# A helical minibinder against the glycine cleavage system H protein

The starting design is a 66-residue minibinder that lays two helices against the glycine cleavage system H protein of Vibrio vulnificus. Every structure and outcome described here comes from prediction, and none has been measured.

Target sequence: MDKTLKFTESHEWVRDNGDGTVTIGISEHAQEMLGDVVFVELPELEAEIEAGESFSLVESVKAASDIYAPVTGEVVEVNEELSDSPELINEEPYEGGWIVKVKLSDPSELDNLKDAEEYLNSIEED

Starting design: QRRRPRTSRGRRRRRRRKERMRRAILKMLRAIQYILETQDLSEEEREDLEEMYEFLKREYREVMRQ

Predicted structure:
Amino acid sequence: MDKTLKFTESHEWVRDNGDGTVTIGISEHAQEMLGDVVFVELPELEAEIEAGESFSLVESVKAASDIYAPVTGEVVEVNEELSDSPELINEEPYEGGWIVKVKLSDPSELDNLKDAEEYLNSIEED
Amino acid sequence: QRRRPRTSRGRRRRRRRKERMRRAILKMLRAIQYILETQDLSEEEREDLEEMYEFLKREYREVMRQ
């Protein structure tokens, strides 16, 4: 796991791409809790998302889970591979399993997120 | 002779059929997953069930695209 990732309480990860955009997905822990993913409802390009609001839905064999925005911004890319290969979320949650790329409206929101060490400590207590 | 409206009623029937198919496939996936997790299977039996599981996952995506 890339130790520069930021995390939410609801198990989304954020990679700062360094160009005013971020990549977002769900953590290894989240995919373990979900089980085998069978469908991903991707947002539309150019959709506006607001921190804390659901922007996507991931459905597994046993559950459906809303995916919450870690940051506010505009969707500039979606992972179209998830339409044919939703199992990438299980197999490569931090690599091929990314969900969206977002152009940040408020970069300071990254400061509200957990760093990797804080996140890993938080999931050990559960 | 009475014609069925092709707009709202037809769309509701297609949505209900899609939902039935979706639920049926999920039930089959859950049943196979349960068997794979709980039964003492031969290698051949496991491979056959895993093949069906992968097939059903593809069918699920096809249903969701409709």
């Amino acid at each position: 796991m890339d130790k520069t990732l930021k995390f939410t309480e609801s198990h989304e990860w954020v990679r700062d791409n360094g160009d005013g955009t971020v990549t977002i997905g769900i953590s290894e822990h989240a995919q373990e809790m979900l089980g085998d993913v069978v469908f991903v409802e991707l947002p539309e390009l150019e959709a506006e998302i607001e921190a804390g609001e659901s922007f996507s839905l991931v459905e597994s064999v046993k559950a459906a889970s809303d995916i919450y925005a870690p940051v506010t911004g505009e969707v500039v890319e979606v992972n179209e591979e998830l339409s044919d290969s939703p199992e990438l979320i299980n197999e490569e949650p931090y690599e091929g399993g990314w969900i969206v790329k977002v152009k940040l409206s408020d970069p300071s929101e990254l400061d509200n997120l957990k760093d990797a060490e804080e996140y890993l400590n938080s999931i050990e207590e559960d | 002779q009475r014609r069925r409206p092709r707009t709202s009623r037809g769309r509701r029937r297609r949505r209900r059929r899609k939902e039935r198919m979706r639920r049926a496939i999920l039930k089959m996936l859950r049943a196979i997953q349960y068997i794979l997790e709980t039964q003492d299977l031969s290698e051949e039996e496991r491979e056959d069930l895993e093949e069906m599981y992968e097939f059903l996952k593809r069918e699920y995506r096809e249903v969701m695209r409709q």

On helix 1, binder R22 forms a salt bridge with target E59, while L29 and R30 rest against target V61. On helix 2, binder Y53 meets target D36, and K57, Y60 and M64 cover the strand carrying target V38 and F39. Binder R61 and R65 reach a helical patch made of target S83, D84 and P86.

Each step mutates the working design, the best one so far, and is compared with it. Target residues are always labelled as such; all others belong to the binder.

## Contacts along both helices

Step 1 combines R30->Y and M64->L. R30 touches target V61 and hydrogen-bonds to its backbone, and M64 lies against target F39. The pair is predicted to be harmful, and the starting design stays. The variant has no reliable placement on the target, so its contacts cannot show which mutation is responsible.

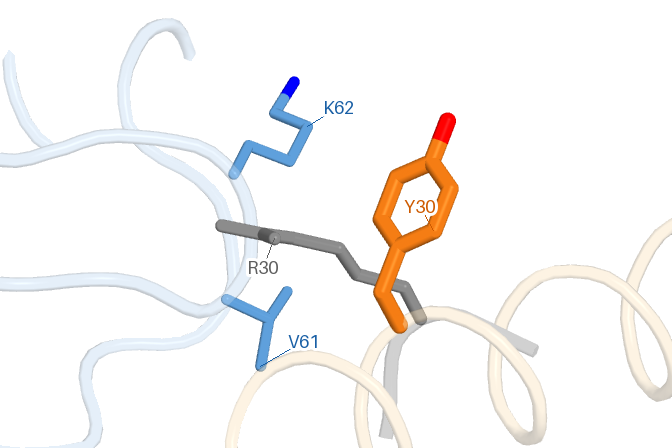
R30->Y beside target V61 and K62, with the old side chain in gray, the new one in orange and target residues in blue. In every panel, a dashed line is a polar contact in that particular model; the text counts only contacts that most of the models share.

Step 2 makes L41->V, at a loop position with no stable target contact, and R61->N, where arginine touches target D84 and P86 and bonds to the backbone of the former. The change is predicted to be very helpful, and both mutations enter the working design. N61 still touches target P86 and now hydrogen-bonds to the backbones of target V38 and S83, while R58 takes over the bond to target D84. A short amide that both donates and accepts hydrogen bonds plausibly suits the space between strand and helix, although the loop mutation may also contribute.

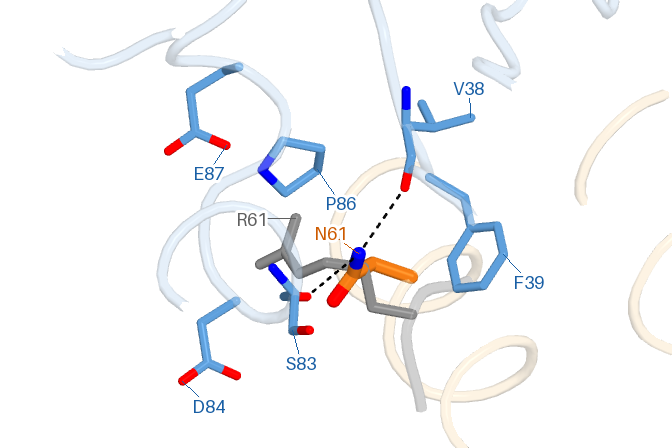
R61->N among target V38, F39, S83, D84 and P86.

In step 3, L29->N replaces a leucine lying on target V61, and N61->L replaces the amide linking target V38 and S83. This is predicted to be very harmful and is not kept. No dependable binding arrangement emerges. Each mutation may mismatch its surroundings, one putting a polar group against valine and the other a hydrocarbon against backbone groups that need hydrogen bonds.

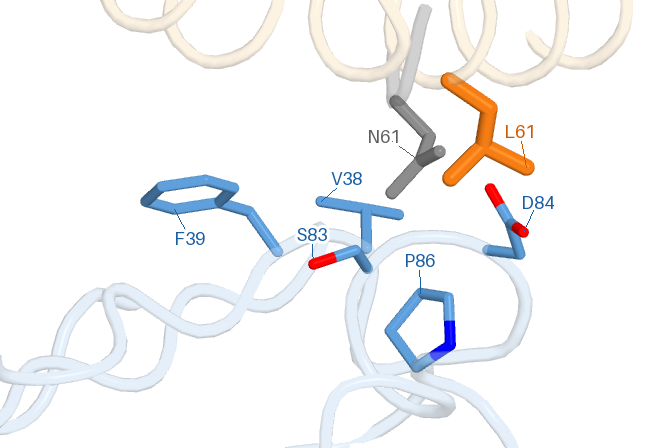
N61->L near target V38, S83 and P86.

Step 4 pairs L29->M, again at target V61, with R65->N, where arginine bonds to the backbone of target S83 and forms a salt bridge with target D84. The pair is dropped, as it is predicted to be strongly harmful. M29 keeps its contact and N65 keeps the backbone bond, but the salt bridge goes, as do the contact of L26 with target V61 and the bond from N61 to target V38. These losses probably outweigh a salt bridge gained between R22 and target E59.

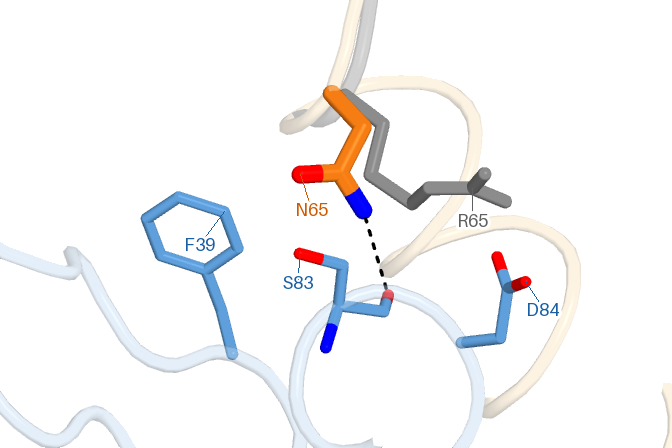
R65->N beside target F39, S83 and D84.

## Helix 1 and the loop around target V61

Step 5 introduces L26->M and R30->V. L26 leans on target V61, and R30 hydrogen-bonds to the backbones of target V61 and K62. Together the mutations are predicted to be harmful, leaving the working design unchanged. M26 preserves its contact, but V30 only grazes target V61. A valine side chain cannot donate hydrogen bonds, which is a likely part of the cost.

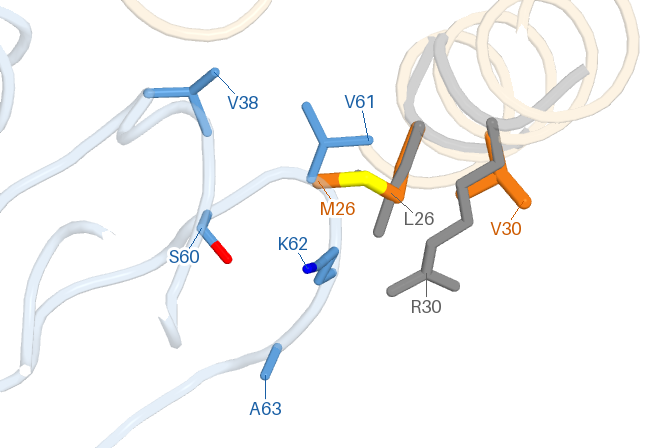
L26->M and R30->V near target S60, V61 and K62.

Step 6 tests L26->M with R30->Y, replacing the same contacts with the target loop. This version is predicted to be very harmful and is also discarded. M26 again meets target V61, Y30 hardly reaches it, and N61 loses touch with target P86. Since this variant differs from the previous one only at position 30, tyrosine appears less suitable than valine, perhaps because its rigid ring is harder to accommodate.

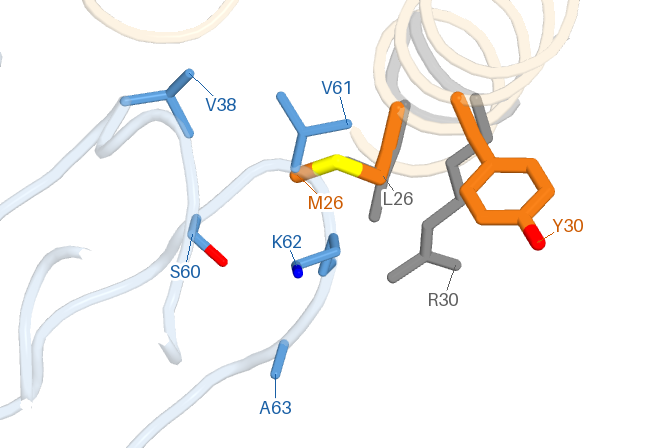
L26->M and R30->Y near target S60, V61 and K62.

Step 7 brings together R30->W, K57->R and M64->L, whose original residues meet the target's loop backbone, V38 and F39, respectively. Predicted to be severely harmful, the set is rejected. The variant cannot be placed with confidence. Another ring at position 30 may be to blame, but the three effects cannot be separated.

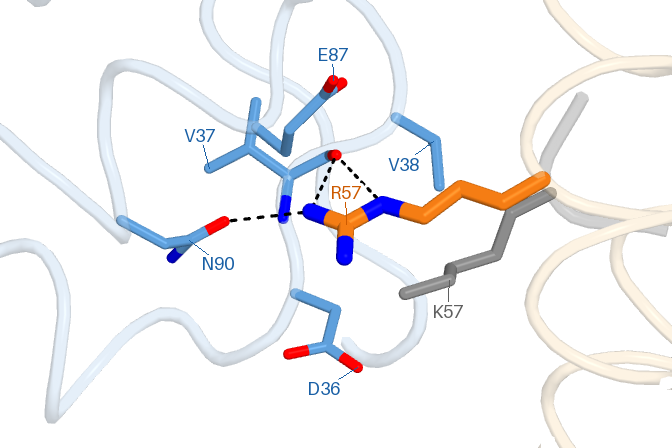
K57->R near target D36, V37, V38 and N90.

## The interface edges and the binder's connecting loop

Step 8 makes R22->K, S42->G and R65->K. Neither R22 nor S42 has a persistent target contact in the working design, whereas R65 engages target S83 and D84. The combination is predicted to be helpful, and all three are carried forward. K65 retains the salt bridge with target D84, while K22 and G42 make no lasting contact. The contacts do not explain the gain, since L26 also loosens from target V61 and E62 approaches the like charge of target D84.

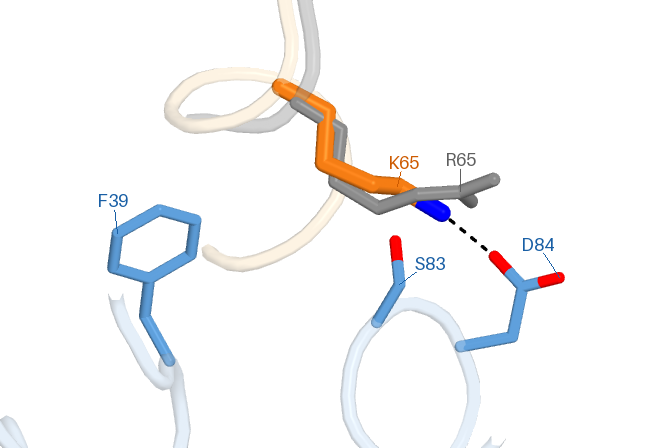
R65->K beside target F39, S83 and D84.

In step 9, R30->Q alters the residue bonded to the backbone of target V61, and Q39->Y alters a loop residue with no regular target partner. The result is predicted to be harmful, so neither is retained. Q30 keeps the backbone bond, although R58 loses its bond to target D84. Arginine's charge or reach may matter beyond hydrogen bonding, or the loop tyrosine may carry its own cost.

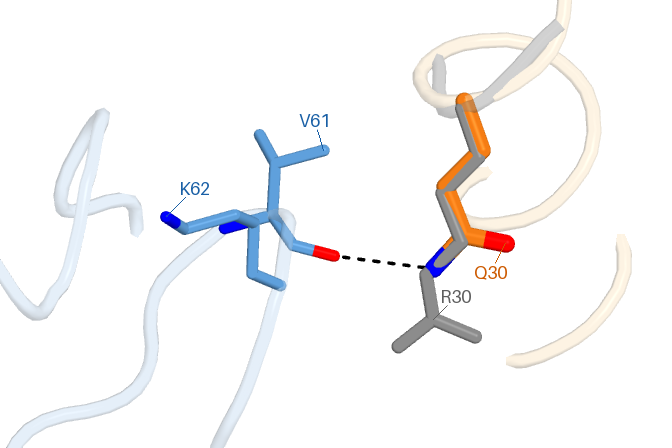
R30->Q beside target V61 and K62.

## The surface around target D36, V38 and E59

Step 10 combines R30->V, Q33->A and Y53->F. R30 bonds to the backbone of target V61, Q33 brushes target D36, V61 and K62, and Y53 rests on target D36 and hydrogen-bonds to it. These mutations are predicted to be highly harmful and are set aside. No trustworthy pose is found. All three remove side-chain hydrogen-bonding groups, which may leave this partly polar surface without partners.

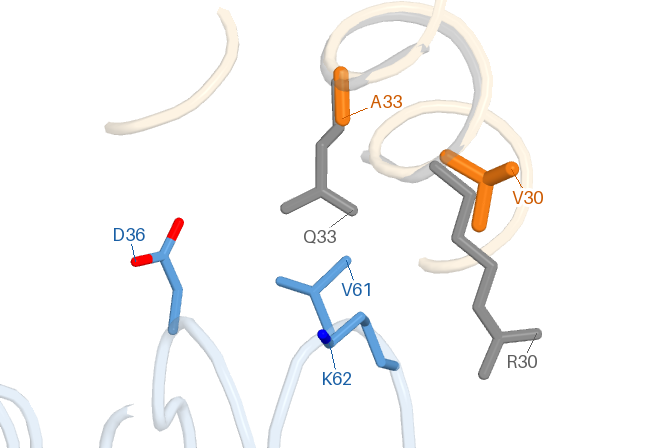
R30->V and Q33->A near target D36, V61 and K62, with the variant laid onto the earlier design's pose.

Step 11 makes L26->I, R30->K and Y60->E. L26 lightly touches target S60 and V61, R30 holds the backbone of target V61, and Y60 covers target V38 while bonding to target E59. The working design stands, because the change is predicted to be harmful. The binder shifts: I26 meets target V38 and K30 pairs with target E59, but E60 scarcely touches target V38, and K57 and N61 lose their hold on it. Replacing a ring with a negative charge near a target glutamate could account for the movement.

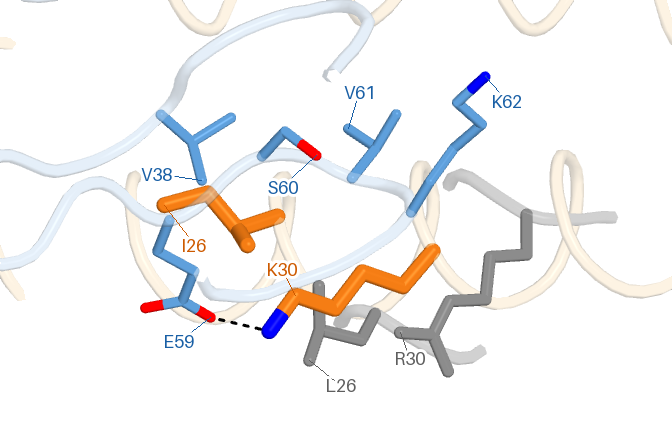
R30->K and L26->I near target V38, E59 and V61.

## The binder's amino terminus

Step 12 applies R4->K and R11->K to arginines that have no sustained contact with the target. The exchange is predicted to be harmless but brings no clear gain, and it is not adopted. The lysines make no steady contact either, so preserving charge away from the interface seems to change little.

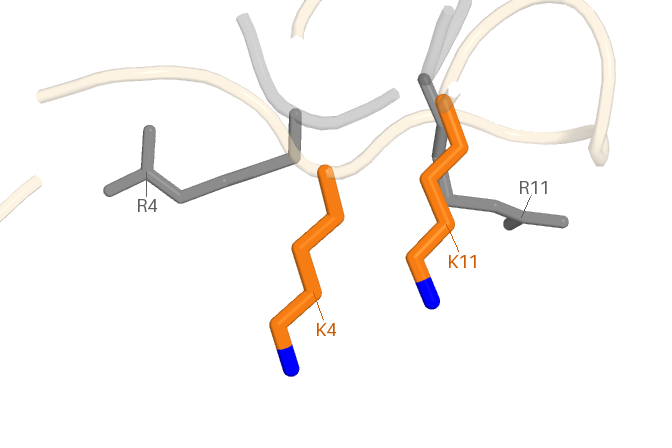
R4->K and R11->K, with no target residue close enough to be drawn.

## Helix 2 over target V38 and F39

Step 13 joins K57->R and M64->L, at residues lying on target V38 and F39, respectively. The pair is predicted to be very harmful and is not taken up. L64 stays on target F39, while R57 turns to form a salt bridge with target D36 and hydrogen bonds with target N90 and the backbone of target V37. R58 loses its bond to target D84. New polar contacts must repay the cost of shedding water and may not compensate for leaving target V38, though leucine could also be at fault.

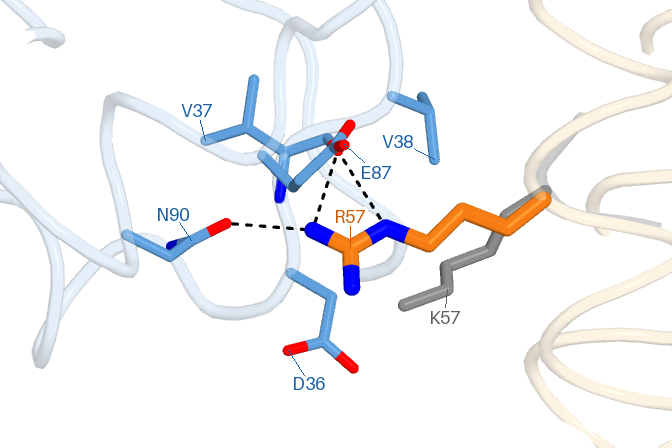
K57->R among target D36, V37, V38 and N90.

In step 14, M64->R changes the contact with target F39, and K65->L changes the lysine paired with target D84. This is predicted to be harmful, and the working design remains. R64 touches target F39 and adds a salt bridge with target E59, while L65 lies against target F39 and S83. The new charge pair apparently fails to make up for the one lost at target D84.

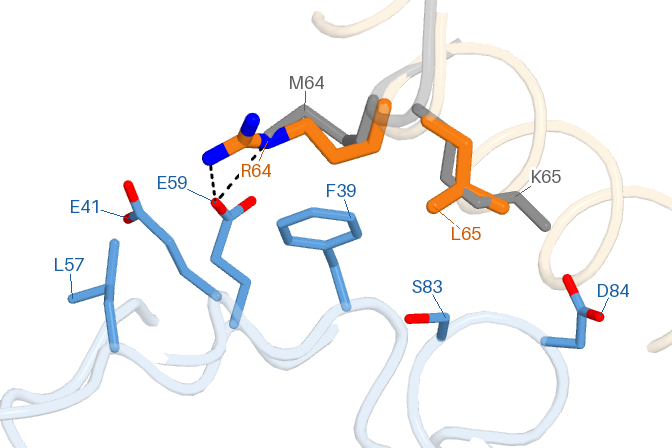
M64->R and K65->L near target F39, E59, S83 and D84.

Step 15 revisits those partners of target F39 and D84 with M64->I and K65->Y. The pair, predicted to be strongly harmful, is rejected, and its position on the target is uncertain. Loss of the positive charge and the poorer fit of a beta-branched residue in a helix are both possible causes.

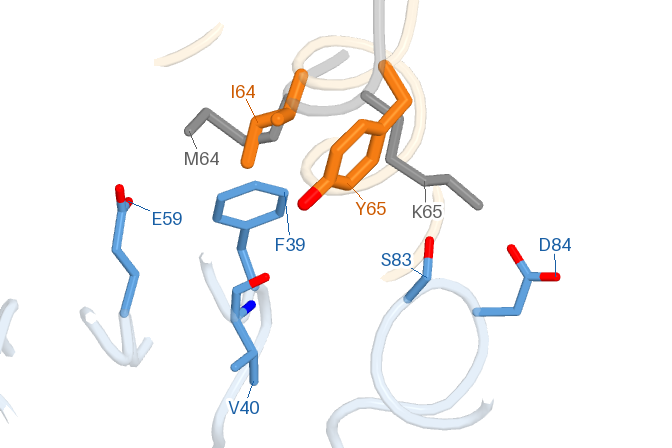
K65->Y and M64->I near target F39, S83 and D84, with the variant laid onto the earlier design's pose.

Step 16 makes R58->K, where arginine bonds to the backbone of target D84, and M64->A, over target F39. These are predicted to be helpful, and both join the working design. K58 has no stable target contact, but A64 still touches target F39. On helix 1, L26 returns to target V61 and R30 regains the backbone of target K62. Small, helix-favoring alanine may let the binder settle more closely, although its effect is not isolated from that of K58.

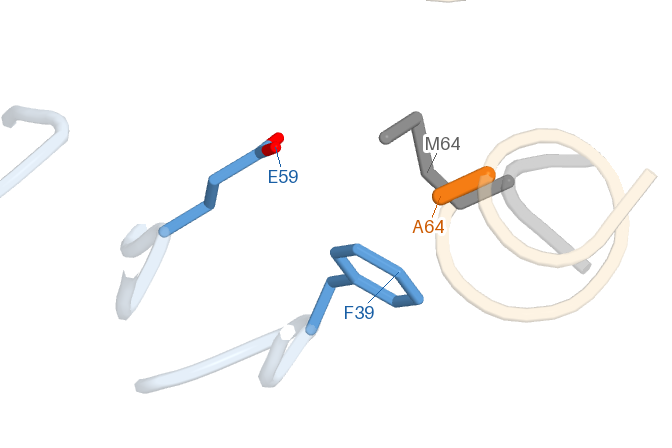
M64->A beside target F39 and E59.

## The target's loops and helical patch

Step 17 combines K22->R, Q33->I and Y53->N. K22 now forms a salt bridge with target E59, Q33 skims target D36, V61 and K62, and Y53 both covers and bonds to target D36. The set is predicted to be very harmful and is dropped. R22 keeps the salt bridge and I33 meets target V61, but R30 no longer rests on that valine, and N53 hardly reaches target D36. Losing tyrosine's reach and ring is a likely cost, even though K57 gains a salt bridge with target D36.

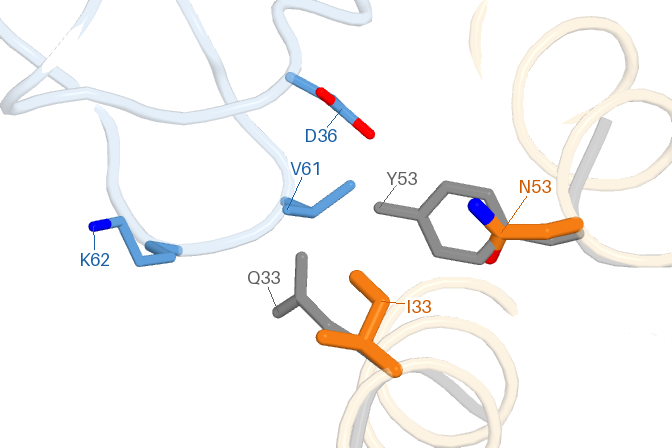
Y53->N and Q33->I near target D36, V61 and K62.

Step 18 introduces L29->W, N61->L and K65->S. The original residues touch target V61, link target V38 and S83, and engage target S83 and D84, respectively. The change is predicted to be severely harmful, and none of it is kept. In a shifted pose, W29 spreads over target D36, V38 and V61, L61 meets target E87, and S65 has no regular partner. Added bulk on helix 1 and lost polar anchors on helix 2 probably displace the binder together.

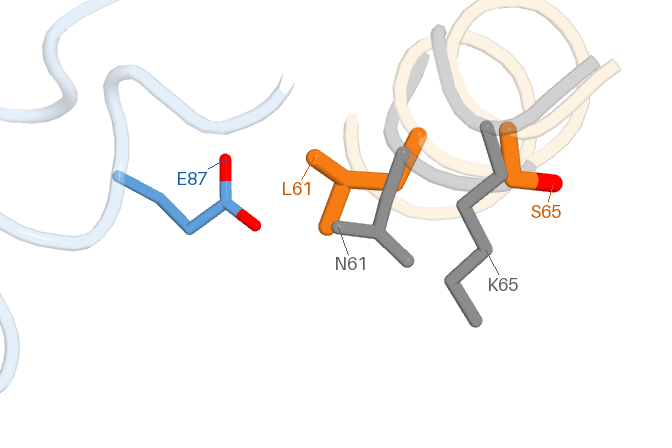
N61->L and K65->S with target E87, showing the old binder laid onto the new pose.

Step 19 makes L29->G, at the contact with target V61, and K65->E, at the contact with target S83 and D84. The pair is predicted to be highly harmful, so the working design stays. No convincing complex results. Glycine removes a hydrophobic side chain and may weaken the helix, while glutamate would be expected to repel target D84.

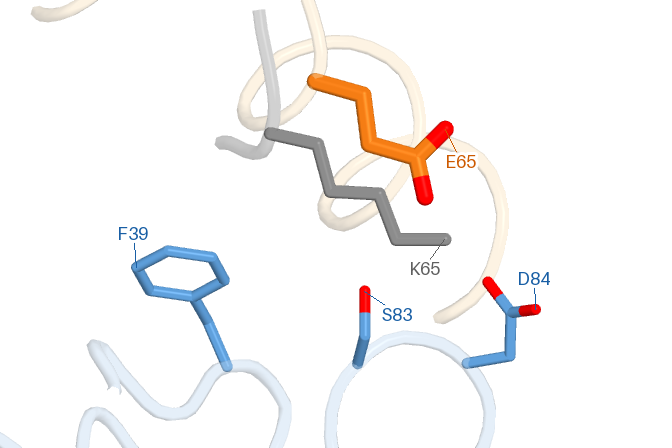
K65->E near target F39, S83 and D84, with the variant laid onto the earlier design's pose.

## The interface as a whole

The best design overall is the one reached in step 16, carrying R22->K, L41->V, S42->G, R58->K, R61->N, M64->A and R65->K. It is predicted to be far better than the starting design, and its interface is modelled with confidence.

Final design: QRRRPRTSRGRRRRRRRKERMKRAILKMLRAIQYILETQDVGEEEREDLEEMYEFLKKEYNEVAKQ

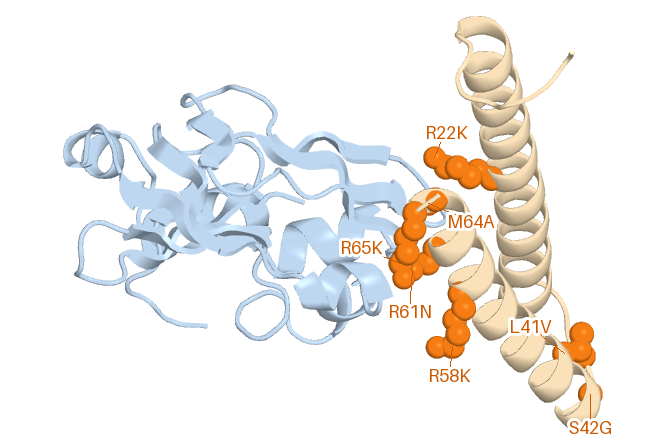
The whole final complex, with the target in pale blue, the binder in pale orange and side chains that differ from the start as orange spheres.

Because every step changes several residues, preferences at single positions remain inferences. On helix 1, the predictions favor leucines at 26 and 29 against target V61, and arginine at 30 to reach the backbone of target V61 and K62. Lysine at 22 complements target E59.

On helix 2, they favor tyrosine at 53 against target D36, lysine at 57 along target V38, and tyrosine at 60 to cover target V38 and F39 while bonding to target E59. Position 61 does best with a short amide linking the backbones of target V38 and S83, position 64 with a small side chain over target F39, and position 65 with a positive charge beside target D84.

The predictions disfavor variants that replace R30, especially with a ring, remove either interface tyrosine, put leucine at 61, leucine or isoleucine at 64, or arginine at 57, or give up L29 or the positive charge at 65. They favor modest hydrophobic contact framed by backbone hydrogen bonds and complementary charges, and they generally do not reward new contacts that displace those anchors.